# Reading the interface of a minibinder for ureidoglycolate lyase

The target is ureidoglycolate lyase, an enzyme of purine breakdown. Its binding site spans a short helix, several strands and the neighbouring loops.

Target sequence: MRILSIEPLSKAAFAPFGEVIETEGSDYFMINGGSTRRYHALAEVQTSAPEDRAIVSIFVARALPMPLTIRMLERHPLGSQAFVPLRGNPFLIVVAPPGDAPRPEQVRVFLGNGRQGVNYQRGVWHHPVLALLDDDEFLVIDRSGAGPNCDEHFFGEDEQLLLHRP

Starting binder, a helical protein of 76 residues: SEYEQMRPFTLRSMEAALKFFGRARARPKVANSPAARAGLRFRAESRKARLEKAAKKYGVPEEFEEFARRLERILQ

In silico complex, binder last:
Amino acid sequence: MRILSIEPLSKAAFAPFGEVIETEGSDYFMINGGSTRRYHALAEVQTSAPEDRAIVSIFVARALPMPLTIRMLERHPLGSQAFVPLRGNPFLIVVAPPGDAPRPEQVRVFLGNGRQGVNYQRGVWHHPVLALLDDDEFLVIDRSGAGPNCDEHFFGEDEQLLLHRP
Amino acid sequence: SEYEQMRPFTLRSMEAALKFFGRARARPKVANSPAARAGLRFRAESRKARLEKAAKKYGVPEEFEEFARRLERILQ
Repeated sequence: MRILSIEPLSKAAFAPFGEVIETEGSDYFMINGGSTRRYHALAEVQTSAPEDRAIVSIFVARALPMPLTIRMLERHPLGSQAFVPLRGNPFLIVVAPPGDAPRPEQVRVFLGNGRQGVNYQRGVWHHPVLALLDDDEFLVIDRSGAGPNCDEHFFGEDEQLLLHRP
Repeated sequence: SEYEQMRPFTLRSMEAALKFFGRARARPKVANSPAARAGLRFRAESRKARLEKAAKKYGVPEEFEEFARRLERILQ
């Protein structure tokens, strides 16, 4: 079982998978008479049909036991999905590029530092949210609309990947 | 004003996008992976669509057209 390397999350490294939502290194402009920095349009919510809506949810996640065997990834073919940590804690991000099925050699793992959110672009393969602390909270922005929007891919037993605690 | 900030912000955003996608396209893990290149192109098309709307709204359509030509050259 191959052990996945964990990379620091950065906009450059994450570019094939989506956007990183952070103020560090991001452009802004002043509003409200100069009292507010607006970090404008750090991410865009993607949808598919004209009647789709962007909605806001909060996910409260248990930390899964580590080391974790990565057995599956999911994707949302009809919309993007953003995760922004609400408590400032680091969390893990497991992704593969869009395509019919993720290949195990394409899987990458990033560590968000607690001041970074991610927005998975449409169709990006990802593991369900991986909190490192129990009851950690994430602001989630994704699509609401008609039809199925969650594809799952399960790795074969000899393709599964091992993720250690960072 | 907020509106007065959006025109120069939109122009800066176009230049920043060209630099970002140029560097991302050149990274070995992208350049050597058709799937990663496809992911990057999808990201770039989404950014282009957003910048087109902003360019119309804030009066910089000619700058957008030049941006779009340069972006396509980067992604080839």

All structures and binding effects here are predicted by computer, not measured at the bench. Each variant is built from the best design so far, the incumbent, and compared with it. Substitutions always refer to the binder.

## 1. A35E/F42A

In binder helix 3, A35 rests on target P97, and F42 on target Q121 and R122. How would you characterise the effect of A35E/F42A on binding?

Result: Strongly unfavourable in the prediction, with no reliable bound pose. A charge beside proline or the loss of the ring could be responsible, but the pair cannot separate them.

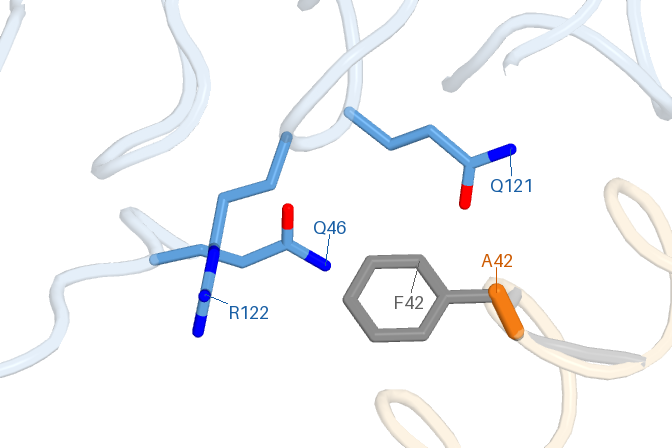
F42A overlaid on the incumbent's pose near target Q46, Q121 and R122, with the old side chain gray, the new one orange and target residues blue. Here and below, any dashes link polar atoms that lie close in one sampled model; only those that persist from model to model count as bonds in the text.

## 2. A36M

Binder A36, in helix 3, touches target P16. Is there any binding benefit from A36M?

Result: None. Here it is a predicted liability, and the starting design stays. The binder's placement is uncertain, so contacts cannot explain the loss.

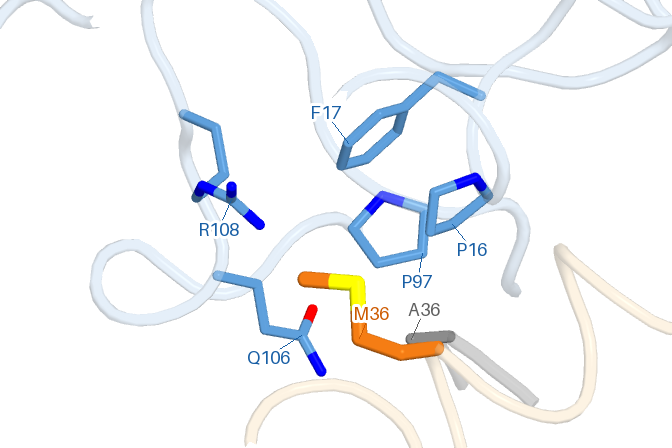
A36M beside target P16, F17 and P97.

## 3. K29D

Binder K29, in helix 2, forms a salt bridge with target E7 but also lies against the positive target R108. Is K29D a gain, a loss or neutral for binding?

Result: A predicted gain, and K29D is kept. Aspartate gives up E7 and pairs with R108. Turning repulsion into attraction probably outweighs the lost bridge.

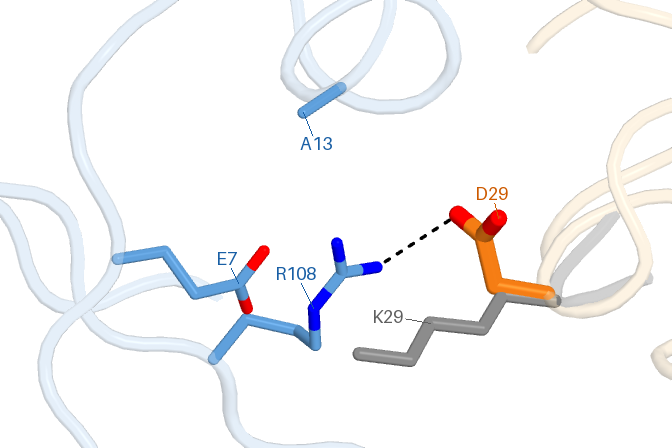
K29D near target E7, A13 and R108.

## 4. R43V

Binder R43, in helix 3, hydrogen-bonds to the target backbone at A15 and G18 and lies against target G18, E19 and Q121. Its own backbone bonds to Q121. How does R43V change binding?

Result: It boosts predicted binding and joins the incumbent. Valine retains only packing against Q121. Binder F20 gains contact with target A12, while binder G39 loses its backbone bond to Q121. These contacts do not readily explain the gain, though confining a long, charged arginine here may be costly.

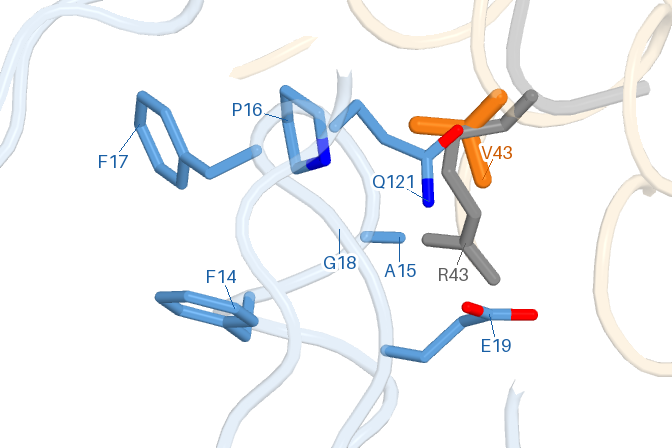
R43V among target A15, G18, E19 and Q121.

## 5. F9K

Binder F9, in helix 1, nestles among target D27, Y28, F29 and H40. Would the F9K variant bind any differently from the incumbent?

Result: Yes, it is predicted to bind far more weakly, and no dependable pose emerges. This largely aromatic patch probably needs a broad nonpolar ring, which lysine cannot replace even with an acid nearby.

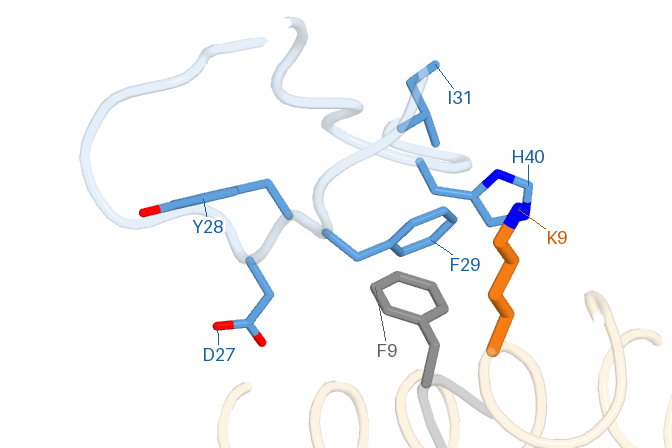
F9K against target D27, Y28, F29 and H40.

## 6. A36M

Binder A36 still touches target P16, but the incumbent now carries K29D/R43V. Does A36M hurt binding?

Result: No, it is predicted to help, and it is kept. Methionine spans target P16, F17 and P97, plausibly covering more nonpolar surface, although binder D29 loses its packing against target R108. The contrast with variant 2 suggests that a substitution's value depends on the surrounding sequence.

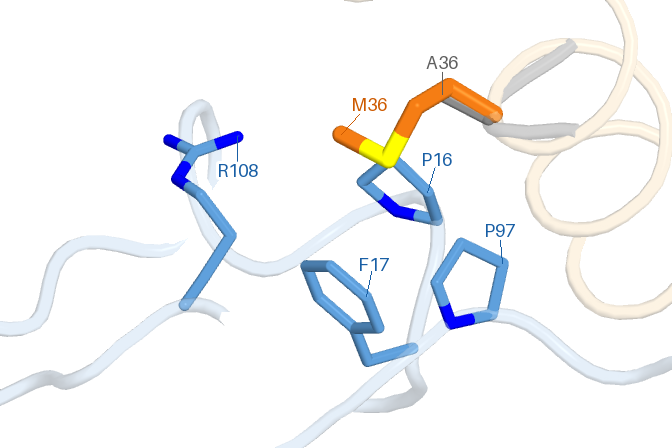
A36M near target P16, F17, P97 and R108.

## 7. V43E

Binder V43 leans on target Q121. How would you characterise the effect of V43E?

Result: Strongly unfavourable for predicted binding, with no trustworthy pose. Glutamate would probably face backbone carbonyls and the acidic target E19, a poor setting for negative charge.

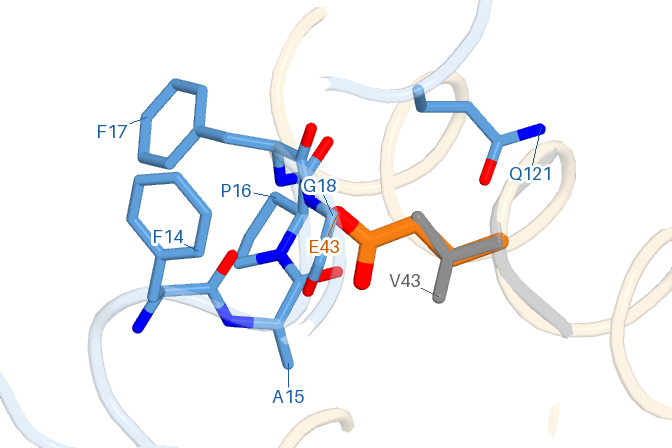
V43E overlaid on the incumbent's pose near target A15, G18 and Q121.

## 8. Q5A/L40Y

Binder Q5, in helix 1, touches target F29 and hydrogen-bonds to the backbone of target M30. Binder L40, in helix 3, rests on target A15. Is there any benefit from Q5A/L40Y?

Result: None. The pair is a large predicted liability. Alanine keeps the F29 contact but loses the hydrogen bond, tyrosine only grazes target A15 and P16, and binder M36 reaches target R108. The missing bond, a poorly fitting ring or both may be responsible.

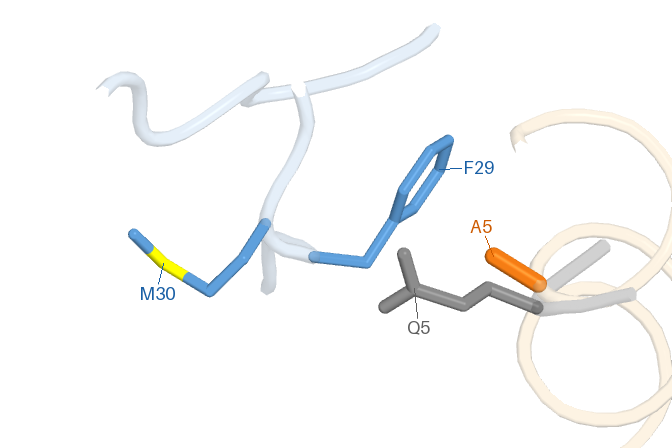
Q5A beside target F29 and M30.

## 9. F42G

Binder F42, in helix 3, now lies against target Q121. Is F42G a gain, a loss or neutral?

Result: A predicted gain, and F42G is carried forward. Glycine hardly meets the target, but the backbones of binder G39 and V43 now hydrogen-bond to Q121, and V43 touches target G18. Removing the ring may let the helix settle closer, outweighing the salt bridges that binder R50 loses with target E19 and E44.

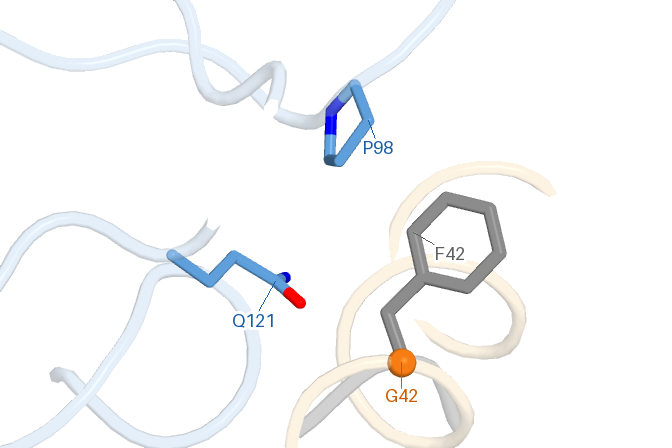
F42G near target P98 and Q121.

## 10. E2D/S46A

Binder E2, in helix 1, has no lasting target contact, while binder S46, in helix 3, hydrogen-bonds to target Q46. How does E2D/S46A change binding?

Result: It erodes predicted binding. Aspartate touches target I31, and binder R50 gains polar contacts with target A41, A43 and E44. However, alanine cannot bond to Q46, and the binder loses G39's bond to target Q121 and V43's contact with target G18. The serine hydroxyl may help seat helix 3, though neither substitution is tested alone.

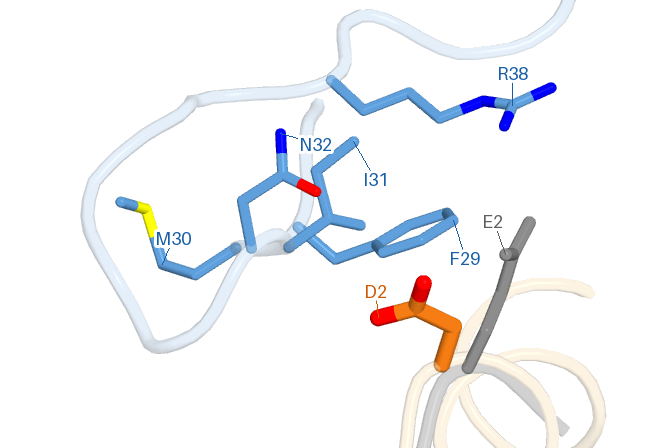
E2D near target I31, N32 and R38.

## 11. A24M

Binder A24, in helix 1, just brushes target A15. Would the A24M variant bind any differently from the incumbent?

Result: No, predicted binding is about the same, and A24 stays. Methionine covers target A12 and A15, while binder R27 trades its packing against target A12 and A13 for a bond to the A12 backbone. The changes may cancel out.

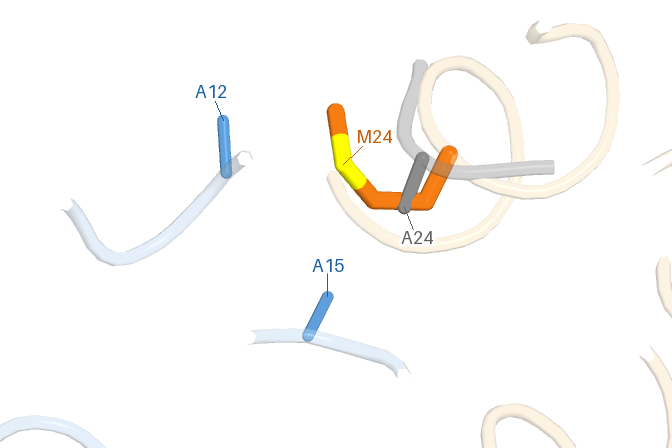
A24M beside target A12 and A15.

## 12. D29Y/L40Y

Binder D29 forms a salt bridge with target R108, and binder L40 covers target A15 and P16. Does D29Y/L40Y hurt binding?

Result: Yes, predicted binding suffers badly, and the pose is unresolved. D29Y removes a charge pair, and L40Y may crowd the interface. Both variants containing L40Y fare poorly, which casts suspicion on it without isolating it.

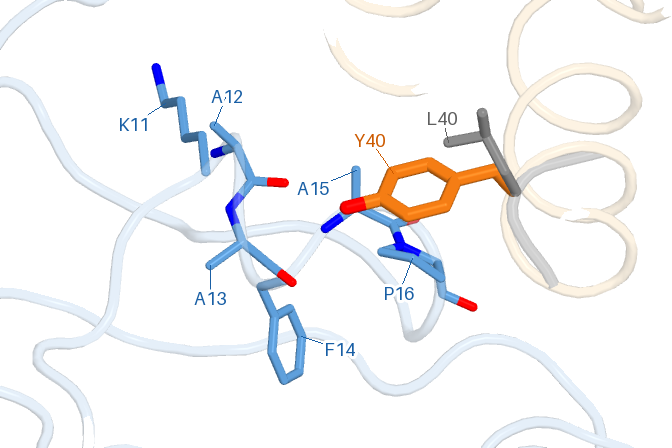
L40Y overlaid on the incumbent's pose near target A12, A15 and P16.

## 13. M36W/G42Q

In binder helix 3, M36 spans target P16, F17 and P97, while G42 skims target Q46 and Q121. How would you characterise the effect of M36W/G42Q?

Result: Strongly unfavourable in the prediction, despite added contacts. Tryptophan keeps methionine's partners and adds target R108. Glutamine meets Q121 and bonds to the backbone of target R122, while binder V43 leaves target G18. The contacts do not explain so large a loss, though extra bulk at either position might unseat the helix.

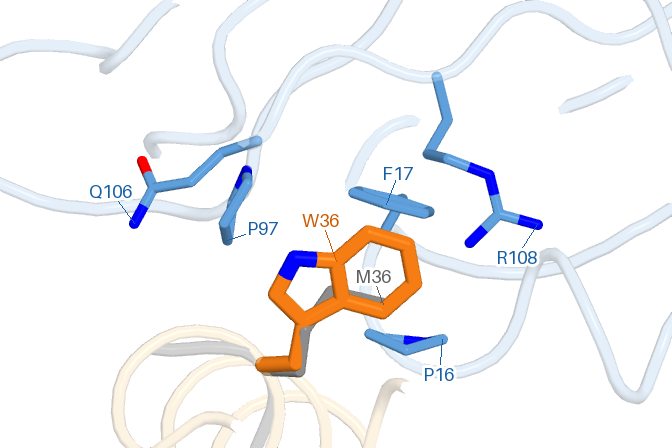
M36W among target P16, F17, P97 and R108.

## 14. F20L/V43N

Binder F20, in helix 1, covers target K11, A12 and A15. Binder V43 touches target G18 and Q121, bonding to the latter through its backbone. Is there any benefit from F20L/V43N?

Result: Yes, a predicted benefit, and both are kept. Leucine retains K11 and A12. Asparagine keeps the Q121 bond and hydrogen-bonds to the target backbone at A15 and G18, as arginine does but without the charge. Binder R27 and R50 gain salt bridges with target E7 and E44, respectively. Asparagine's bonds are a plausible cause, but the credit belongs to the pair.

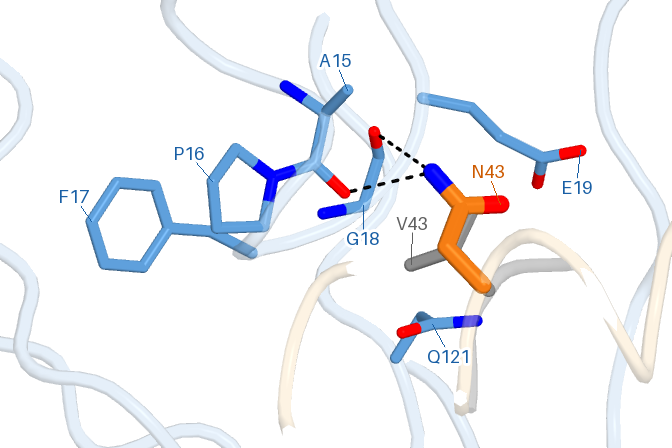
V43N among target A15, G18, E19 and Q121.

## 15. G39L

Binder G39, in helix 3, makes only glancing contact with target A15, P16, P98 and Q121. Is G39L a gain, a loss or neutral?

Result: A large predicted loss. Leucine presses against target P16, F17, P97 and P98, but binder A35 and M36 lose P97, and binder N43 shifts a hydrogen bond from target G18 to P16. The side chain seems to act as a wedge, displacing its neighbours.

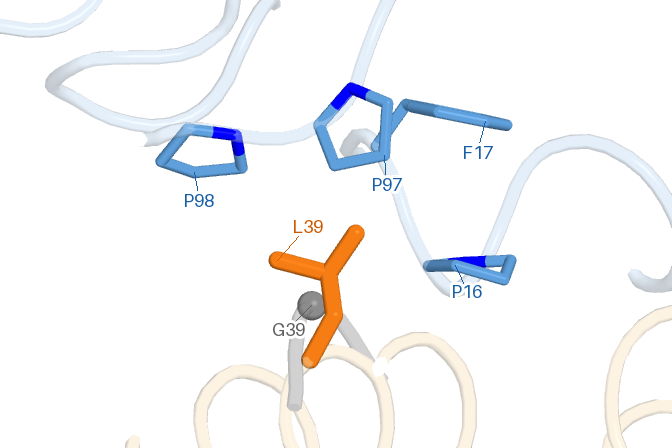
G39L beside target P16, F17, P97 and P98.

## What the target wants from a binder

The best design carries F20L/K29D/A36M/F42G/R43N. It is predicted to bind far better than the start, with a confidently modelled interface.

Final sequence: SEYEQMRPFTLRSMEAALKLFGRARARPDVANSPAMRAGLRGNAESRKARLEKAAKKYGVPEEFEEFARRLERILQ

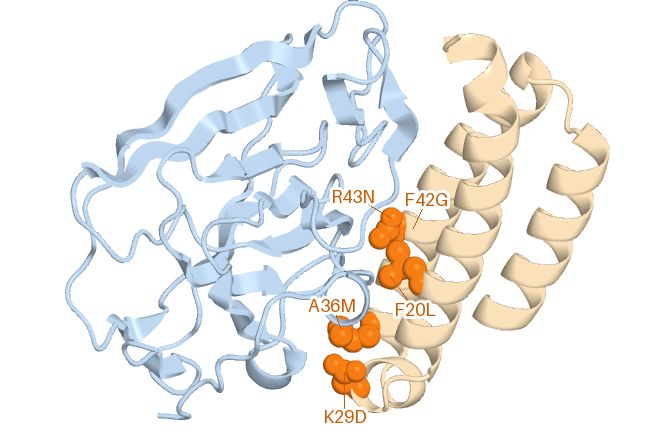
The final complex, with the target pale blue, the binder pale orange and side chains that differ from the start as orange spheres.

On binder helix 1, the predictions favour aromatic F9 against target Y28, F29 and H40, flanked by M6 packing and polar contacts from Q5 and R12. On helix 2, they favour an acid at 29, facing target R108.

On helix 3, they favour flexible, nonpolar M36 and L40 around target P16, although methionine helps only with K29D/R43V present. Glycine suits positions 39 and 42. Position 43 does best with a compact, uncharged residue, particularly asparagine in combination with L20. Further along, binder S46 bonds to target Q46, and binder R47 and R50 meet the target's acidic E19 and E44 patch.

The predictions argue against lysine at 9, glutamate at 43 and bulk at 39. Evidence against tyrosine at 29 or 40, tryptophan at 36 and glutamine at 42 comes only from pairs. Added contacts alone are a poor guide to predicted binding, because helix 3 appears to need room to lie close to the target.